The surface covered by this 63-residue minibinder lay on an ArsR family DNA-binding transcriptional regulator from the Terrabacteria group. It ran along one helix, where nonpolar and polar side chains mingled, and took in parts of another helix and a strand.

Target sequence: MHASTHPPAWSEDVVTLAVEVLRVLADPTRLQLAGLLLDEERSVSELAAALGKPTPAVSQHLAKMRMARLVITRKQGTSVLYRVENDHVRQLVTDAIGHVEHLLDDVPAHHRVAGES

Starting binder sequence: SELEEIRKMMDTPEEAEEFLEVLARYAEKTGKTFSEAVKEALEAYKNGNAEFFVDVYEIGEAQ

Predicted structure:
Amino acid sequence: MHASTHPPAWSEDVVTLAVEVLRVLADPTRLQLAGLLLDEERSVSELAAALGKPTPAVSQHLAKMRMARLVITRKQGTSVLYRVENDHVRQLVTDAIGHVEHLLDDVPAHHRVAGES
Amino acid sequence: SELEEIRKMMDTPEEAEEFLEVLARYAEKTGKTFSEAVKEALEAYKNGNAEFFVDVYEIGEAQ
């Protein structure tokens, strides 16, 4: 038999969990939250204010991200601070945005979609 | 109603129902009735107590 293309040697569990991580990030609000957390820990109040959204809604998005192990928390006094889980998550988010930014940099400005600053 | 006010706090009806499920588990784990937890959540929202919602998810999702 001639060689055929094979799926990667990843387990089904790894693929399933990776898809779930990507599904959680496939939301404009959650992607923006991840971006706000790349360089600094932030409270729910700070994140909600930055996005102009109610704190309960932001808290739910953050809970989904925490369940997917994209963010973790620590206490500082009476506040809970969020940060990205690790450097893998930071790199995942940074690479996704960086790829799109490179695509936009290669396109003459008059061809770009309005609303980019 | 109080449940309708909860639904207004979320982005979608599905997310509101997910929150209510988590809130029910929070109530169970903290020894409150569901009705008490709903009132507590509405009060926290009106008063800007953002950390309450963090606590709800920490406690209600902590299996």

All structures and outcomes here came from model predictions, not experiments. Each variant was built on and compared with the template, the best design up to that point.

The first variant combined Met10→Phe and Phe19→Leu. Binder Met10, in a loop, rested against target Pro56 and Ala57, while Phe19 in helix 2 only grazed target Gln60. The pair was predicted to strengthen binding and entered the template. Phe10 kept both contacts and added Gln60, which binder Glu18 now also touched, while Leu19 stayed marginal. The ring probably covered more of the target helix, although neither replacement was tested alone.

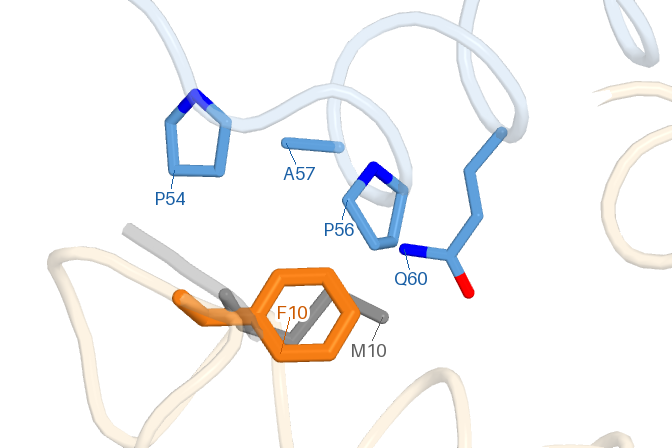
Met10→Phe is shown by target Pro56, Ala57 and Gln60 (blue), with the old side chain (gray) laid onto the pose of the new (orange). These views use one predicted model apiece and draw its polar contacts as dashes; the text counts only contacts that most of the models share.

Ala50→Asn and Val54→Ile followed in helix 4. Ala50 had touched target Val44 and made a backbone hydrogen bond to Ser59, and Val54 had met target Ser59 and Ala63. This variant underperformed in silico. Asn50 lay against target Thr55 instead, and Ile54 against Val80, suggesting that the larger side chains shifted the helix.

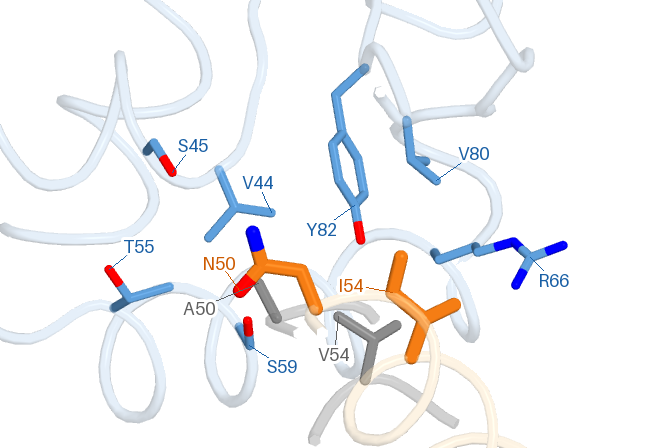
Ala50→Asn and Val54→Ile appear near target Val44, Thr55, Ser59 and Val80.

Glu51→Tyr came with Val54→Trp. Glu51 had leaned on target Val80 and hydrogen-bonded to Tyr82, a turn from Val54's contacts with target Ser59 and Ala63. The combination was computed to be highly unfavorable. No reliable binding arrangement emerged, perhaps because two bulky rings crowded this face of helix 4.

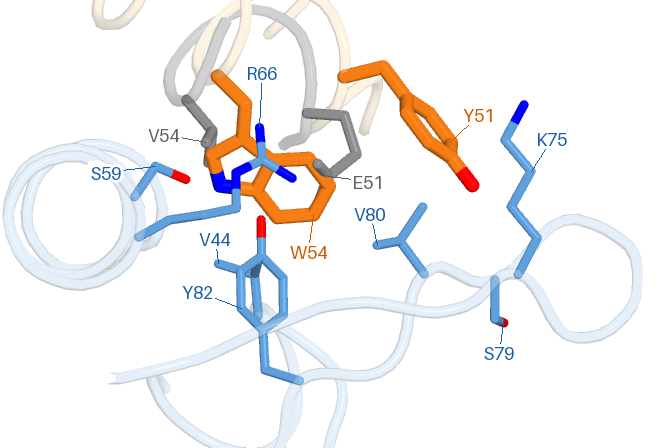
Glu51→Tyr and Val54→Trp are laid onto the template's pose near target Ser59, Val80 and Tyr82.

Val54→Trp, facing the same Ser59 and Ala63, was then paired with Asp11→Phe, at a loop residue touching target Pro54. Predicted binding weakened sharply, and the binder could not be placed with confidence. Tryptophan was the common suspect in these two variants, though it was never tried alone.

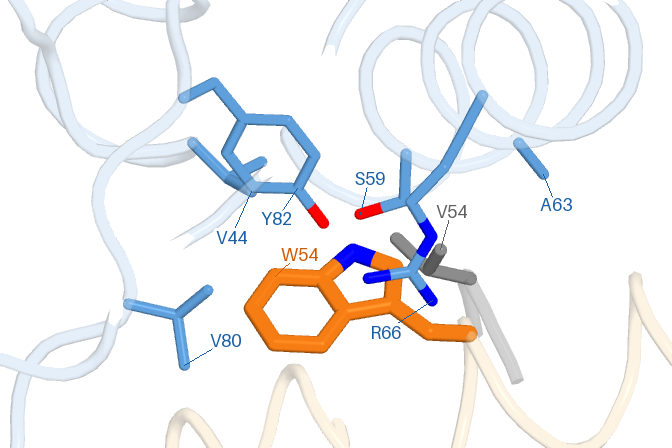
Val54→Trp is laid onto the template's pose among target Val44, Ser59, Ala63 and Val80.

Met9→Asn and Glu51→Asp shortened two side chains. Met9 in helix 1 had covered target Pro56, and Glu51 had reached target Val80 and Tyr82. The variant greatly underperformed in silico and gave no dependable complex. Lost nonpolar contact, the shorter reach of aspartate, or both could have been responsible.

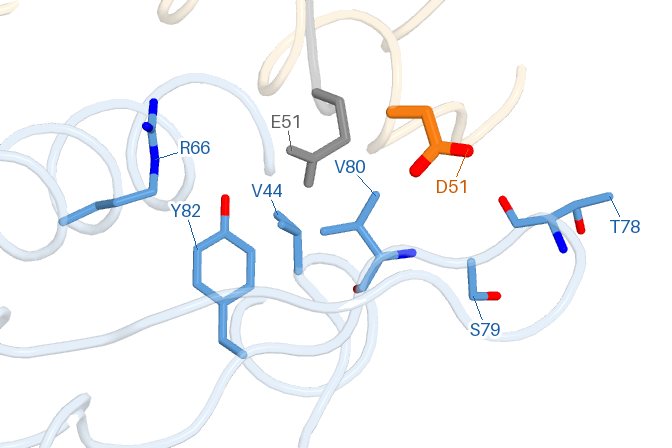
Glu51→Asp is drawn with target Ser79, Val80 and Tyr82.

Next came Phe53→Asn and Glu58→His in helix 4. Phe53 had lain against target Pro56, while Glu58 had formed a salt bridge with target Arg66 and touched Met67. These replacements were predicted to diminish binding. Asn53 hydrogen-bonded to the Pro56 backbone and met Ser59, and binder Val54 gained contact with Arg66, but His58 found no lasting partner. The gains apparently did not repay the lost ring and charge pair.

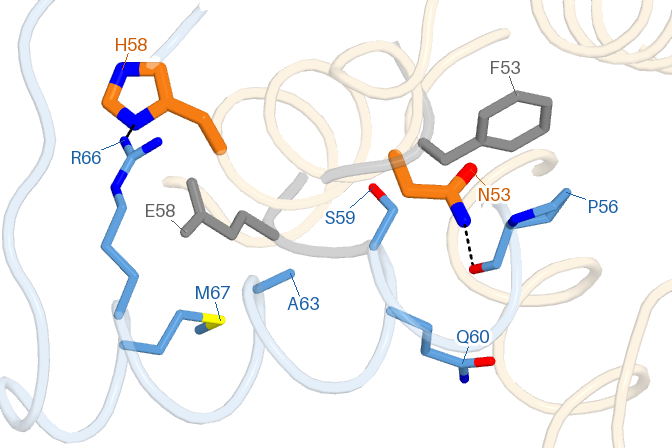
Phe53→Asn and Glu58→His appear with target Pro56, Ser59, Arg66 and Met67.

Met9→Gln alone altered the helix 1 residue covering target Pro56. It was computed to be very unfavorable, leaving the binder's position uncertain. Glutamine is close to methionine in size but ends in a polar amide, so this position probably needed nonpolar character.

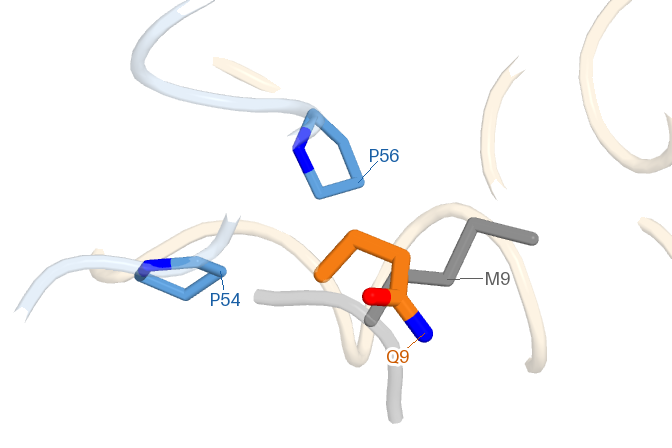
Met9→Gln is shown beside target Pro54 and Pro56.

Glu61→Met changed a residue near the end of helix 4 that had touched only target Met67. It was predicted to boost binding greatly and was carried into the template. Met61 contacted target Ala63 as well as Met67. A flexible nonpolar chain likely suited this patch better than a carboxylate, which is costly to shield from water.

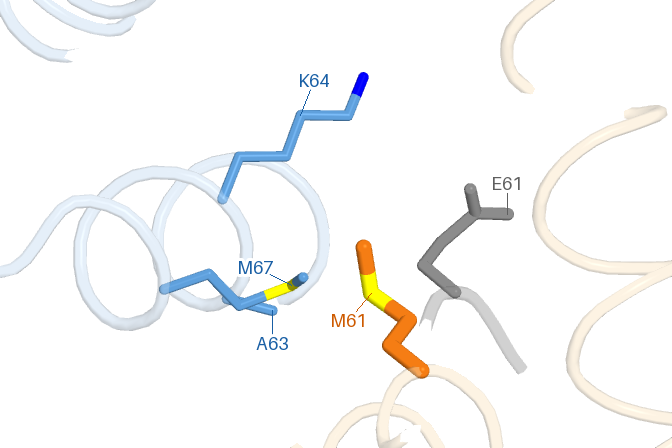
Glu61→Met is drawn with target Ala63, Lys64 and Met67.

Arg25→Lys exchanged positive residues at a helix 2 position with no persistent target contact. Predicted binding was essentially unchanged, and the template kept arginine. Lysine did not engage the target either, which probably explained the indifference.

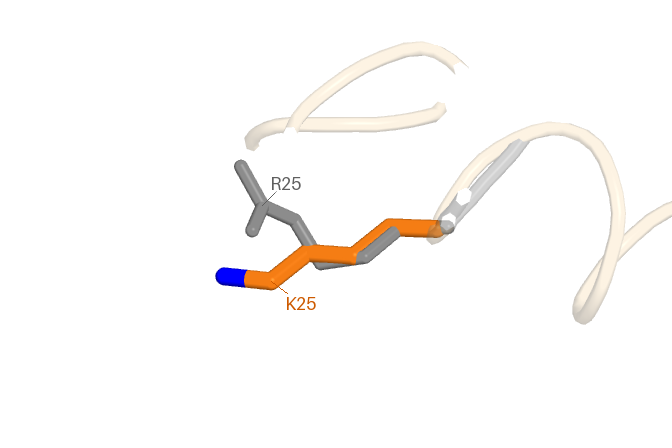
Arg25→Lys is shown with no target residue near enough to draw.

Glu15→Tyr and Glu18→Arg removed two acids from helix 2. Glu15 had made a backbone hydrogen bond to target Gln60, and Glu18 had touched Gln60 and formed a salt bridge with target Lys64. Together they were predicted to weaken binding severely, and no trustworthy arrangement remained. Tyrosine's bulk or a positive charge beside Lys64 might have contributed.

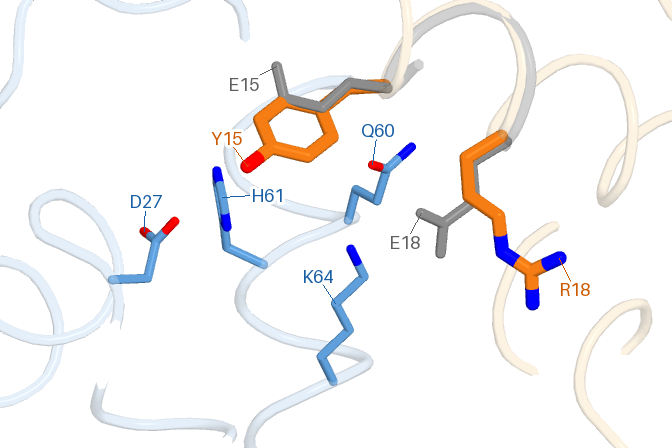
Glu15→Tyr and Glu18→Arg are laid onto the template's pose near target Gln60, His61 and Lys64.

Glu18→Arg, at the same partner of target Gln60 and Lys64, next accompanied Ala62→Leu, at a helix 4 residue without regular contacts. This variant outperformed the template in silico and took its place. Arg18 still touched Gln60 but lost the salt bridge, while Leu62 reached target Ala63, Arg66 and Met67. The added nonpolar contact plausibly outweighed that loss, though the effects were not separated. In hindsight, Tyr15 became the likelier problem in the preceding variant.

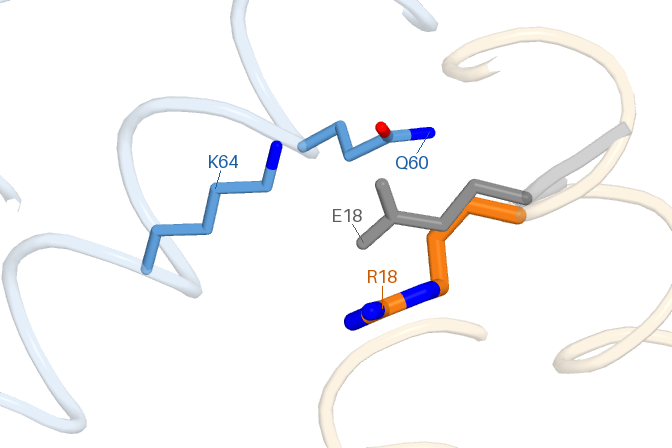
Glu18→Arg appears beside target Gln60 and Lys64.

Met9→Ile and Phe53→His changed two residues resting on target Pro56. The result was computed to be unfavorable. Both newcomers still touched Pro56, and Ile9 added target Pro54, so the contacts alone did not explain it. Isoleucine's branching or histidine's polarity may have suited the proline less well.

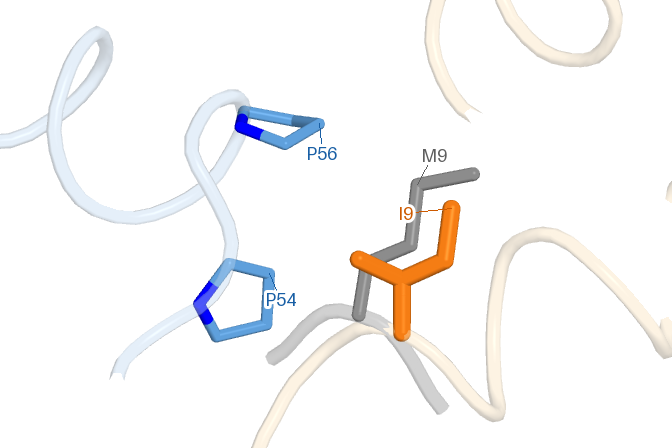
Met9→Ile is drawn with target Pro54 and Pro56.

Met9→Asn returned alongside Tyr45→Trp. Met9 had covered target Pro56, and Tyr45 in helix 3 had spanned Pro54 and Pro56. Predicted binding diminished steeply, with no convincing placement of the binder. This fitted the earlier results with amides at position 9 and left tryptophan's own effect unknown.

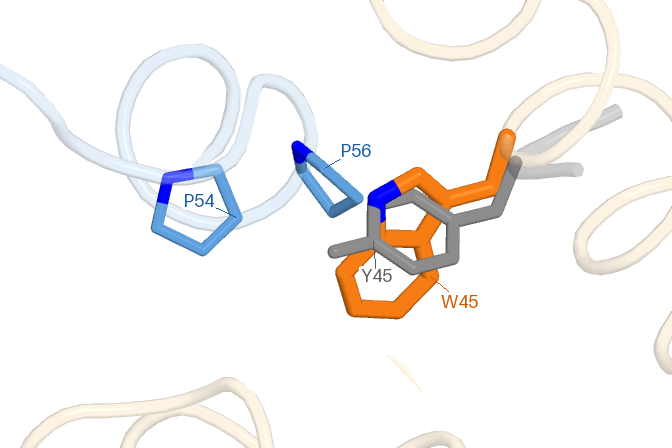
Tyr45→Trp is shown next to target Pro54 and Pro56.

Tyr57→Phe and Met61→Leu both lay in helix 4. Tyr57 had contacted target Ser59, Gln60 and Ala63 and hydrogen-bonded to Gln60 and the Pro56 backbone. Met61 by now touched target Ala63, Lys64 and Met67. In silico, the variant underperformed by a wide margin and yielded no reliable complex. The missing hydroxyl was a plausible cause, as was leucine's shorter, branched shape.

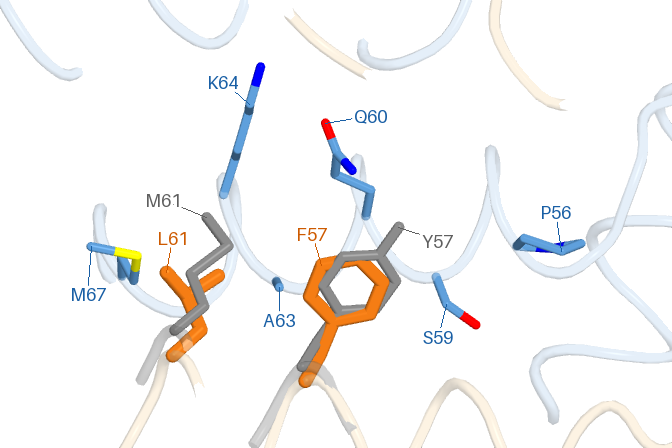
Tyr57→Phe and Met61→Leu appear with target Pro56, Gln60, Ala63 and Met67.

Tyr57→Phe, removing the same hydroxyl beside target Pro56 and Gln60, was also combined with Glu15→Asp. Glu15 had hydrogen-bonded to target His61 in addition to its backbone bond with Gln60. The pair was computed to be strongly unfavorable. Phe57 still met Ser59, Gln60 and Ala63, and Asp15 touched Gln60 and formed a salt bridge with target Lys64. The original hydrogen bonds were gone at both positions, however, suggesting that those contacts could not substitute for them.

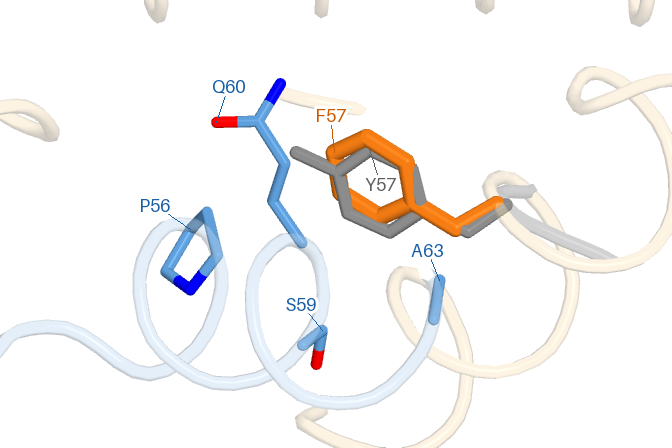
Tyr57→Phe is drawn among target Pro56, Ser59, Gln60 and Ala63.

Another variant joined Glu15→Leu with Glu51→His. Glu15 had bonded to target Gln60 and His61, while Glu51 in this template touched target Ser79 and hydrogen-bonded to the Val80 backbone. The replacements were predicted to weaken binding greatly, and the binder's placement was unresolved. Losing a hydrogen-bonding carboxylate at either site could have accounted for this.

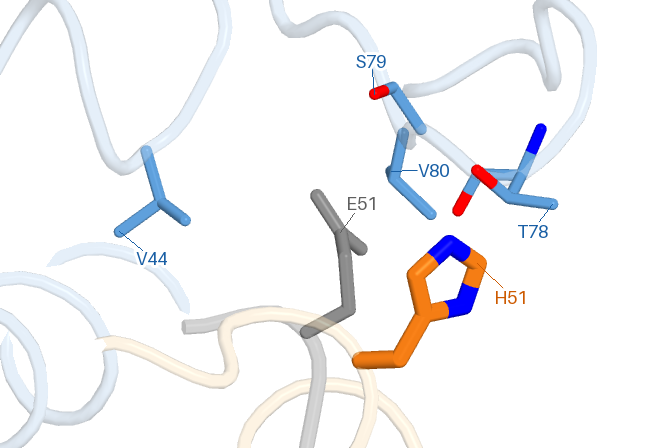
Glu51→His is laid onto the template's pose near target Ser79 and Val80.

Tyr45→Phe and Tyr57→Glu altered two tyrosines, the first against target Pro54 and Pro56, the second against Pro56, Ser59, Gln60 and Ala63. This variant underperformed heavily in silico, without a credible binding arrangement. Exchanging a central ring for a charge seemed the likelier cause, although neither replacement was isolated.

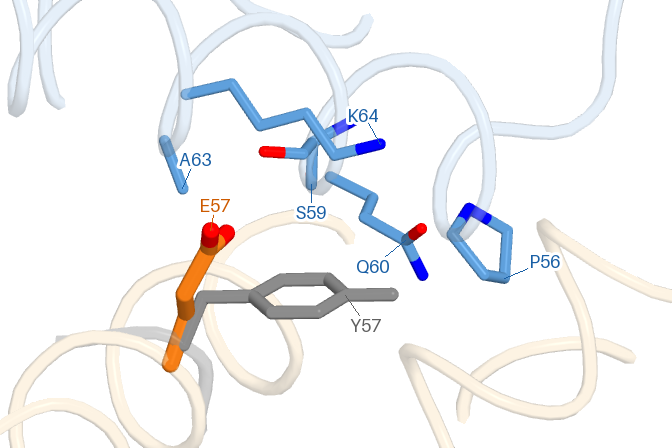
Tyr57→Glu is laid onto the template's pose by target Pro56, Ser59, Gln60 and Ala63.

The best design carried Met10→Phe, Glu18→Arg, Phe19→Leu, Glu61→Met and Ala62→Leu. It far outperformed the starting binder in silico, and its interface was predicted with confidence.

Final binder sequence: SELEEIRKMFDTPEEAERLLEVLARYAEKTGKTFSEAVKEALEAYKNGNAEFFVDVYEIGMLQ

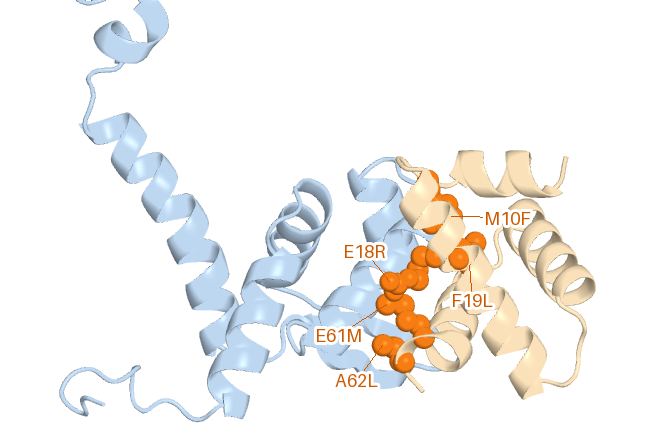
The final complex is shown with the target pale blue, the binder pale orange and the replaced side chains as orange spheres.

The predictions favored nonpolar cover at both ends of the target helix. Binder Met9, Phe10, Tyr45 and Phe53 surrounded target Pro56, while binder Met61 and Leu62 covered target Ala63 and Met67. Single replacements gave the clearest evidence, favoring methionine over glutamine at position 9 and over glutamate at 61.

Paired replacements pointed, less directly, to keeping particular polar groups: binder Tyr57 for target Gln60 and the Pro56 backbone, Glu15 for target His61, Glu51 for the target strand at Val80, and Glu58 for target Arg66. The salt bridge from binder position 18 appeared dispensable, at least with Leu62 present. The predictions argued against polar side chains at binder positions 9 and 53, enlarging Ala50 and Val54, and removing the hydroxyl of Tyr57.